A protein surface that mixes acidic side chains with exposed hydrophobic ones poses a double problem: a binder must cover the nonpolar patches while compensating any carboxylate it takes out of water. The largely helical site considered here, on an SGNH hydrolase-type esterase domain-containing protein from Bacillota, is such a surface. The binder is a nanobody.

Target sequence: MKKHIVCFGDSNTHGYCARTGGRFGEEQRWTCLLQNKLGEEYLIIEEGLSGRTTCFSDPIHEGLNGLEYIYPCLMSHEPVDLLVIMLGTNDTKERFGSSAACIALGLKRLVQKAMATVDCWRGGRANILIVTPQNIHPNYARTEIAETMGAGCAQKSEKLAEEFRKIAELMGCHYLDGNKVITAEPNDIDYMHLTEQGHWQLAEALAEDIREILS

Starting nanobody: QVQLQESGGGLVQAGGSLRLSCTTSGRTDDIHTVSWFRQAPGEEREFVGAISARDDKTYYADSVKGRFTISRDNAKNTFYLQMNSLKTEDTAVYYCAALVRRRGRLLQYDAYWGQGTQVTVSS

Predicted structure:
């Protein structure tokens, strides 16, 4: 029986390619690279949705609130051996008016709901890896994506790693700071989405981390 | 703690070849990945390629694919960047970086950087 790993995220899990406006292919995006690296004993389940937040409902774009979707997501993919959450980038949008600390409270609430979805977990024990997404580069503010993101996103994103680490410790989750493993800069089109190189780096780290977590 | 030292840089004519070395020392058993980067004056640092210390699989940026090859010699704790068919736009300071993984309750990664070696490609 394969070990089921649900990758719950946003555009950087979906594989948005800023250069083309499309999606990185199955030999490029980290979820698919991870599947190839881990092999047939694992099933990587892609749940990346461009724009997804931890808990904020977006009045402009319906369906992006992670908290509202996490229950049907987990139950649809039972049995779940590991939930990987990489969110927070879209939570920094100016229109949500949230500080990094408030975004972390949103993550905490999402994690609590995931843990409370008791029937989805293989062996009855929740198993969650929180991944802090790569920071938004300040130059995003000079690009067209600033019209939808608004001001202050880079500064907020820089604070997420420490806030998310505290949540992971509090909730008993595994934790990875994406900034520690993704040394390639964000793309030079919008300065917030992963490059192909960033996708590769993240997959390489997660493969070893996941083997260790599920060993 | 891991220490890295690059060597092998220099002046080369366009179309030529050069091999850079990245010698690692210290707690090298914890190295997860070694990557090469370059930075030309006034530009952001650019990823060149990487090699996984776990299975020696390599990955290259499109700008160098087919021309550059990354390899290693475990007996010498050394990683190599073989650069062929060099172009003037390959002129940069080249850095190696090691991503080191440590087990713990929270997954811990640290990047260690070499000091860089200059490569100058003349026309």
């Amino acid at each position: 029986m394969k070990k089921h790993i649900v990758c719950f995220g946003d555009s950087n899990t979906h594989g948005y390619c800023a250069r083309t406006g499309g999606r990185f292919g199955e030999e490029q995006r980290w979820t698919c690279l991870l599947q190839n690296k881990l092999g047939e004993e694992y099933l990587i389940i892609e749940e990346g949705l461009s724009g997804r937040t931890t808990c904020f409902s977006d009045p402009i774009h319906e369906g992006l609130n992670g908290l509202e979707y996490i229950y049907p997501c987990l139950m649809s993919h039972e049995p779940v051996d590991l939930l990987v959450i990489m969110l927070g980038t879209n939570d920094t949008k100016e229109r949500f008016g949230s500080s990094a600390a408030c975004i972390a409270l949103g993550l905490k609430r999402l994690v609590q709901k995931a843990m409370a979805t008791v029937d989805c977990w293989r062996g009855g024990r929740a198993n969650i890896l929180i991944v802090t997404p790569q920071n938004i580069h300040p130059n995003y503010a000079r690009t067209e994506i600033a019209e939808t993101m608004g001001a202050g996103c880079a500064q907020k994103s820089e604070k997420l790693a420490e806030e998310f680490r505290k949540i992971a410790e509090l909730m008993g989750c595994h934790y990875l700071d994406g900034n520690k493993v993704i040394t390639a800069e964000p793309n030079d089109i919008d300065y917030m989405h992963l490059t192909e190189q960033g996708h590769w780096q993240l997959a390489e780290a997660l493969a070893e981390d996941i083997r260790e977590i599920l060993s | 703690q891991v220490q890295l030292q690059e060597s092998g840089g220099g002046l080369v004519q366009a179309g030529g070849s050069l091999r850079l070395s990245c010698t690692t020392s210290g707690r090298t058993d914890d190295i997860h990945t070694v990557s090469w980067f370059r930075q030309a004056p006034g530009e952001e640092r650019e990823f060149v390629g990487a090699i996984s210390a776990r299975d020696d699989k390599t990955y290259y940026a499109d700008s160098v694919k087919g021309r550059f090859t990354i390899s290693r010699d475990n007996a010498k704790n050394t990683f190599y960047l073989q650069m062929n068919s060099l172009k003037t736009e390959d002129t940069a300071v080249y850095y190696c970086a090691a991503l080191v993984r440590r087990r713990g309750r929270l997954l811990q990664y640290d990047a260690y950087w070499g000091q860089g070696t200059q490569v100058t490609v003349s026309s």

Every structure and binding outcome below is predicted by computation, not measured. Numbering is sequential along each chain and follows no antibody scheme. Each substitution is made in the current lead, the best nanobody so far.

## Design 1: L107->G

Modelling L107->G suggests better binding than the starting nanobody achieves. In CDR3, L107 rests against target Y175, L176 and D209 and shares a main-chain hydrogen bond with Y175. Glycine gives these up and bonds through its backbone to D209. Nearby, binder G104 gains a backbone hydrogen bond to target E212, and binder L106 meets D209. Removing the side chain may let the loop settle against the acidic helix. This design becomes the current lead.

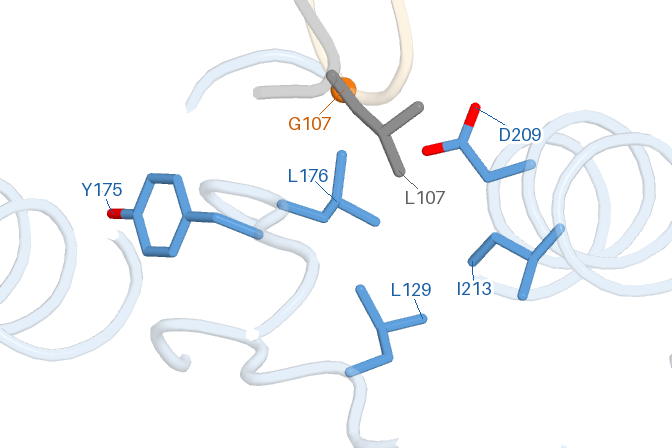
L107->G near target Y175, L176 and D209, with the old side chain gray, the new one orange and target residues blue. Dashes in these pictures mark polar contacts in a single prediction; the text goes by what most predictions agree on, which may be fewer bonds.

## Design 2: S52->Y

In the S52->Y variant, predicted recognition of the target is far poorer than in the current lead. The CDR2 serine only grazes target W200 and E204. Tyrosine yields no reliable model of the complex, so crowding by its ring is only a conjecture.

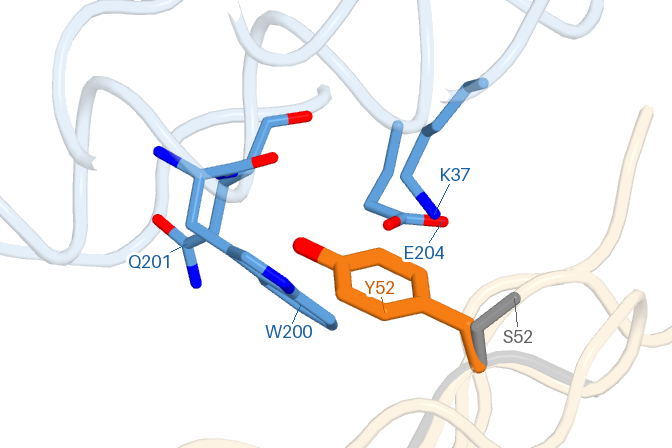
S52->Y overlaid on the earlier pose, near target K37, W200 and E204.

## Design 3: D55->W

The D55->W variant's predicted affinity sinks far below that of the current lead. D55, in CDR2, forms a salt bridge with target K37 but also lies near the negative charge of E204. Tryptophan instead lies against target E204, A207 and R211. Neither the added contact nor the relief of repulsion appears to repay the lost ion pair.

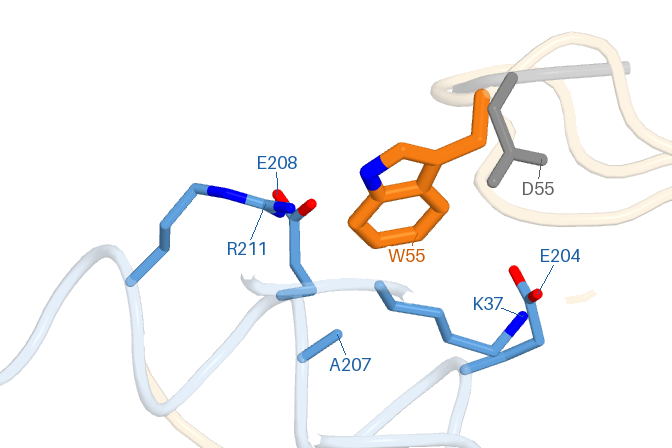
D55->W with target K37, E204, A207 and R211.

## Design 4: S52->T

Modelling S52->T suggests essentially unchanged binding. Threonine keeps a hydroxyl, adds a methyl group and meets target W200 and E204 more fully than serine does. Among other shifts, binder T33 loses its contact with W200, so gains and losses may cancel. The current lead keeps serine.

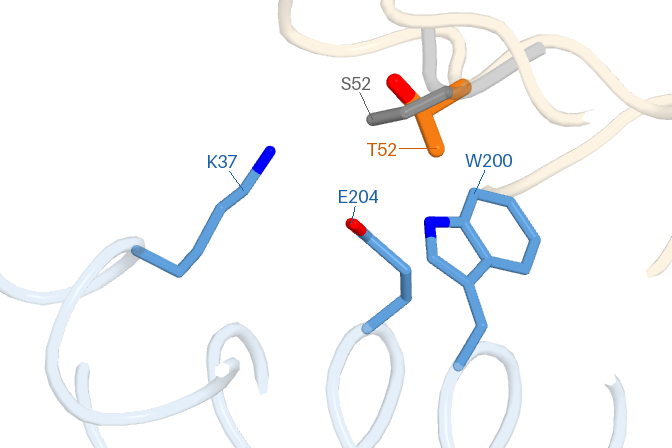
S52->T with target K37, W200 and E204.

## Design 5: L106->R

With L106->R, recognition is predicted to be much poorer. The CDR3 leucine lies against target D209, E212 and I213. Arginine moves to the strand residues H174 and Y175 and hydrogen-bonds to the backbone of target C173, while binder D55 loses its salt bridge. Despite the acidic neighbours, this position seems better served by nonpolar packing than by positive charge.

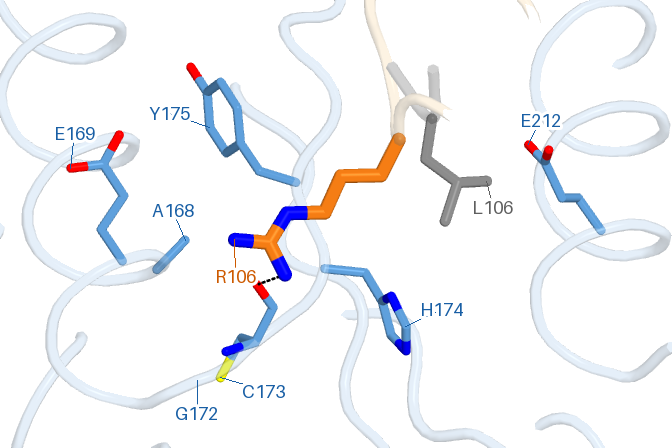
L106->R with target C173, H174, Y175 and E212.

## Design 6: S52->K

The S52->K variant's computed affinity falls far below the current lead's. Lysine could in principle pair with target E204, which serine just brushes, but no dependable binding arrangement emerges. Taken with tyrosine and threonine, the result suggests that this position has room only for a small side chain.

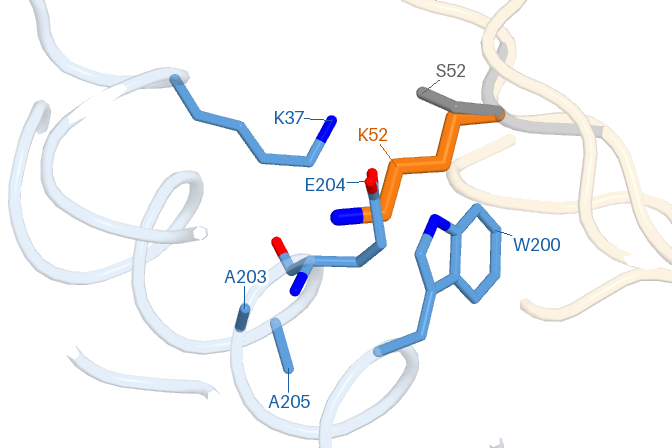
S52->K overlaid on the earlier pose, near target K37, W200 and E204.

## Design 7: R101->Y

The prediction for R101->Y points to far poorer binding. R101, in CDR3, forms salt bridges with target D209 and E212, leans on E208 and hydrogen-bonds to its backbone. Tyrosine still touches E208 and offers E212 a hydrogen bond, but a neutral phenol is probably a poor replacement for a cation among these carboxylates.

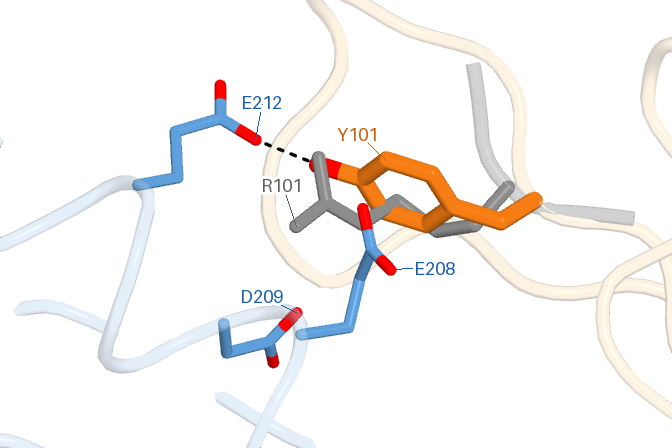
R101->Y with target E208, D209 and E212.

## Design 8: Y109->V

In the Y109->V variant, modelled recognition is much poorer than in the current lead. This CDR3 tyrosine contacts target L176, V181, A205 and D209, and hydrogen-bonds to both D209 and the A205 backbone. Valine lacks its reach and its hydroxyl, a plausible cause, although the variant's complex is too uncertain to interpret.

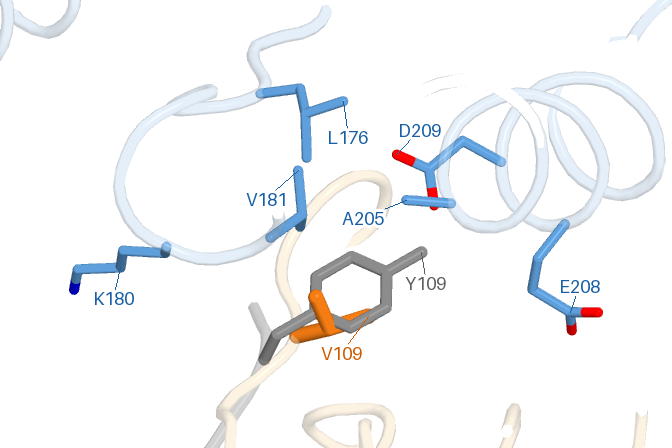
Y109->V with target L176, V181, A205 and D209.

## Design 9: R101->G

The R101->G variant's affinity is expected to drop below the current lead's. Glycine makes no lasting target contact, so the salt bridges to D209 and E212 disappear, as does the bond from binder G104 to E212. Lost charge again fits, but the contacts do not explain why glycine costs less than tyrosine.

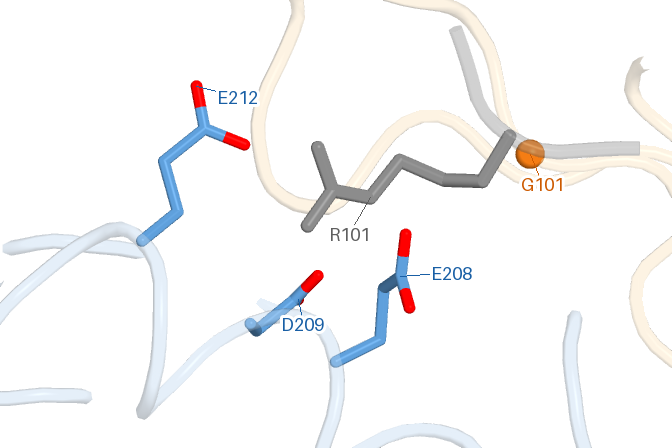
R101->G with target E208, D209 and E212.

## Design 10: Y109->N

Modelling Y109->N suggests far weaker binding. Of the tyrosine's target partners, asparagine retains only V181, and it makes neither hydrogen bond. Binder H32 also loses its hold on target E204. A polar group apparently does little here without the ring to carry it into place.

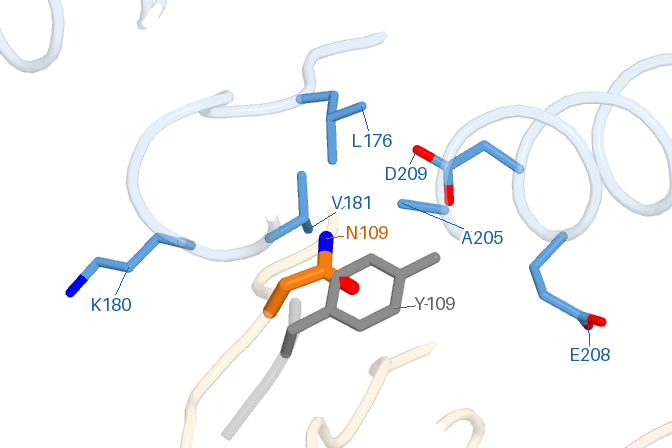
Y109->N with target L176, V181, A205 and D209.

## Design 11: G107->H

In the G107->H variant, predicted recognition is poorer than in the current lead. Histidine scarcely reaches target Y175, the glycine's backbone bond to D209 is gone, and binder L106 no longer meets target E212. Since leucine also fares worse than glycine, the loop probably fits best with no side chain here.

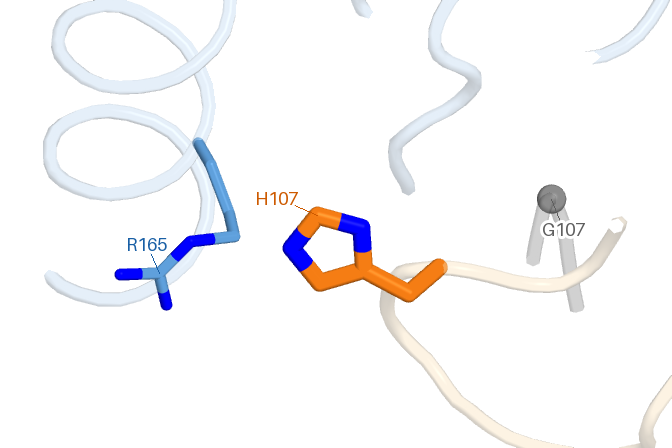
G107->H near target R165, with the old binder overlaid on the new pose.

## Design 12: H32->R

The H32->R variant's predicted affinity lies far below the current lead's. H32, in CDR1, sits against target E204 and E208 and hydrogen-bonds to the E204 backbone. Arginine gains a salt bridge to E208 but leaves E204, while binder D55 loses its salt bridge and G104 its hydrogen bond. The new ion pair seems to come at the expense of the wider fit.

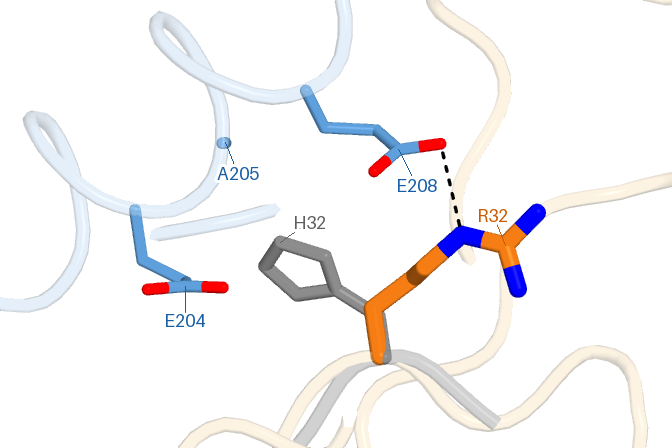
H32->R with target E204, A205 and E208.

## Design 13: Y109->T

The prediction for Y109->T indicates much poorer binding. Threonine touches target K180 and V181 but misses L176, A205 and D209, forfeiting both hydrogen bonds. As with valine and asparagine, the side chain is probably too short, though these variants do not separate the ring's contribution from the hydroxyl's.

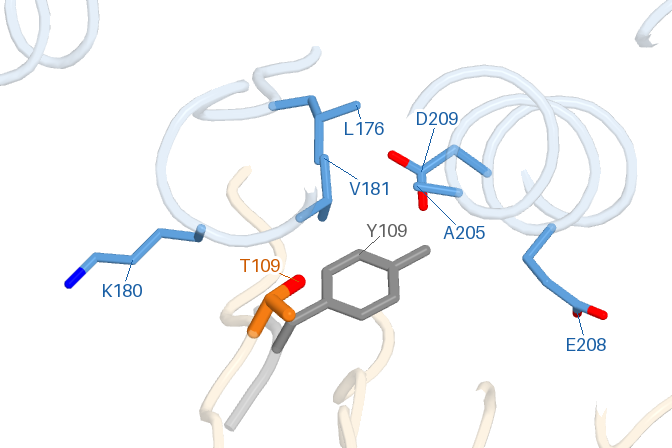
Y109->T with target K180, V181, A205 and D209.

## Design 14: L106->I

In the L106->I variant, predicted recognition improves on the current lead. Isoleucine meets the same target residues as leucine: D209, E212 and I213. Elsewhere, binder R101 loses its hydrogen bond to the target E208 backbone. The contacts do not explain the gain, although branching nearer the main chain may steady the loop. This design becomes the current lead.

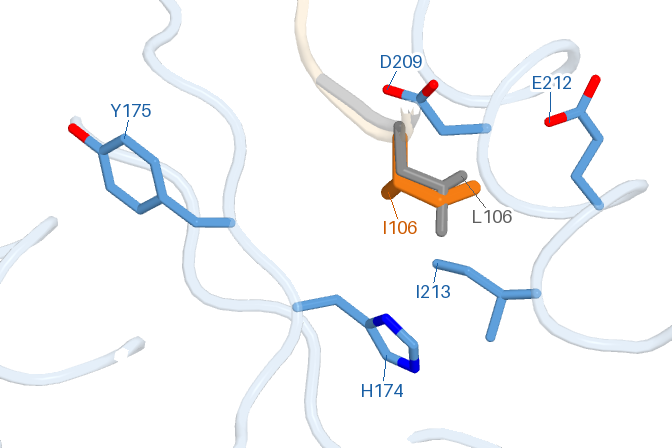
L106->I with target D209, E212 and I213.

## Design 15: R101->P

The R101->P variant's computed affinity falls below that of the current lead. Proline keeps contact with target E208 but cannot form salt bridges with D209 and E212, and binder G104 loses its bond to E212. Missing charge is the likely common thread with tyrosine and glycine. Arginine stays.

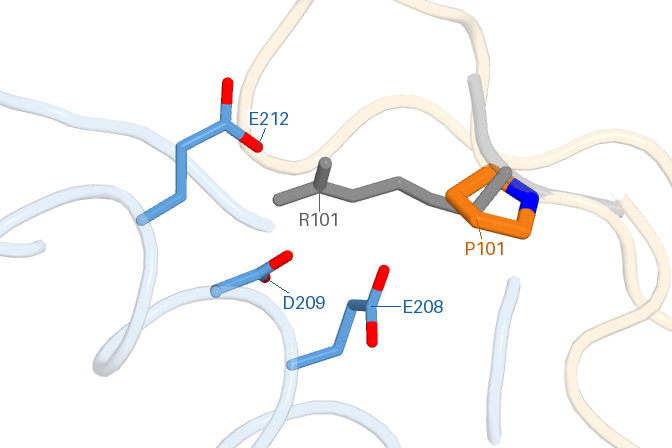
R101->P with target E208, D209 and E212.

The best design overall carries L106->I + L107->G and is predicted to bind far better than the starting nanobody, with a confidently modelled interface.

Final sequence: QVQLQESGGGLVQAGGSLRLSCTTSGRTDDIHTVSWFRQAPGEEREFVGAISARDDKTYYADSVKGRFTISRDNAKNTFYLQMNSLKTEDTAVYYCAALVRRRGRIGQYDAYWGQGTQVTVSS

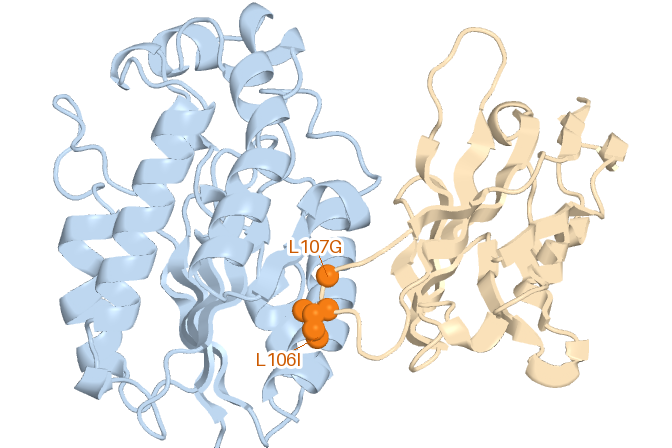
The whole final complex, target pale blue and binder pale orange, with L106->I + L107->G as orange spheres.

For this target, the predictions favor a CDR3 that lies along the acidic helix. It needs arginine at 101 for target D209 and E212, a nonpolar residue at 106 (isoleucine ahead of leucine), glycine at 107, and tyrosine at 109 to combine hydrophobic contact with hydrogen bonding. Elsewhere they favor histidine at 32, a small serine or threonine at 52, and aspartate at 55 opposite target K37. Binder T33, A50 and Y59 cover target W200 in the model but remain untested.

The predictions argue against bulk at 52, 55 or 107, a shorter side chain at 109 and loss of charge at 101. They also discourage adding cations simply because the site is acidic: at 32, 52 and 106, doing so sharply lowers predicted binding.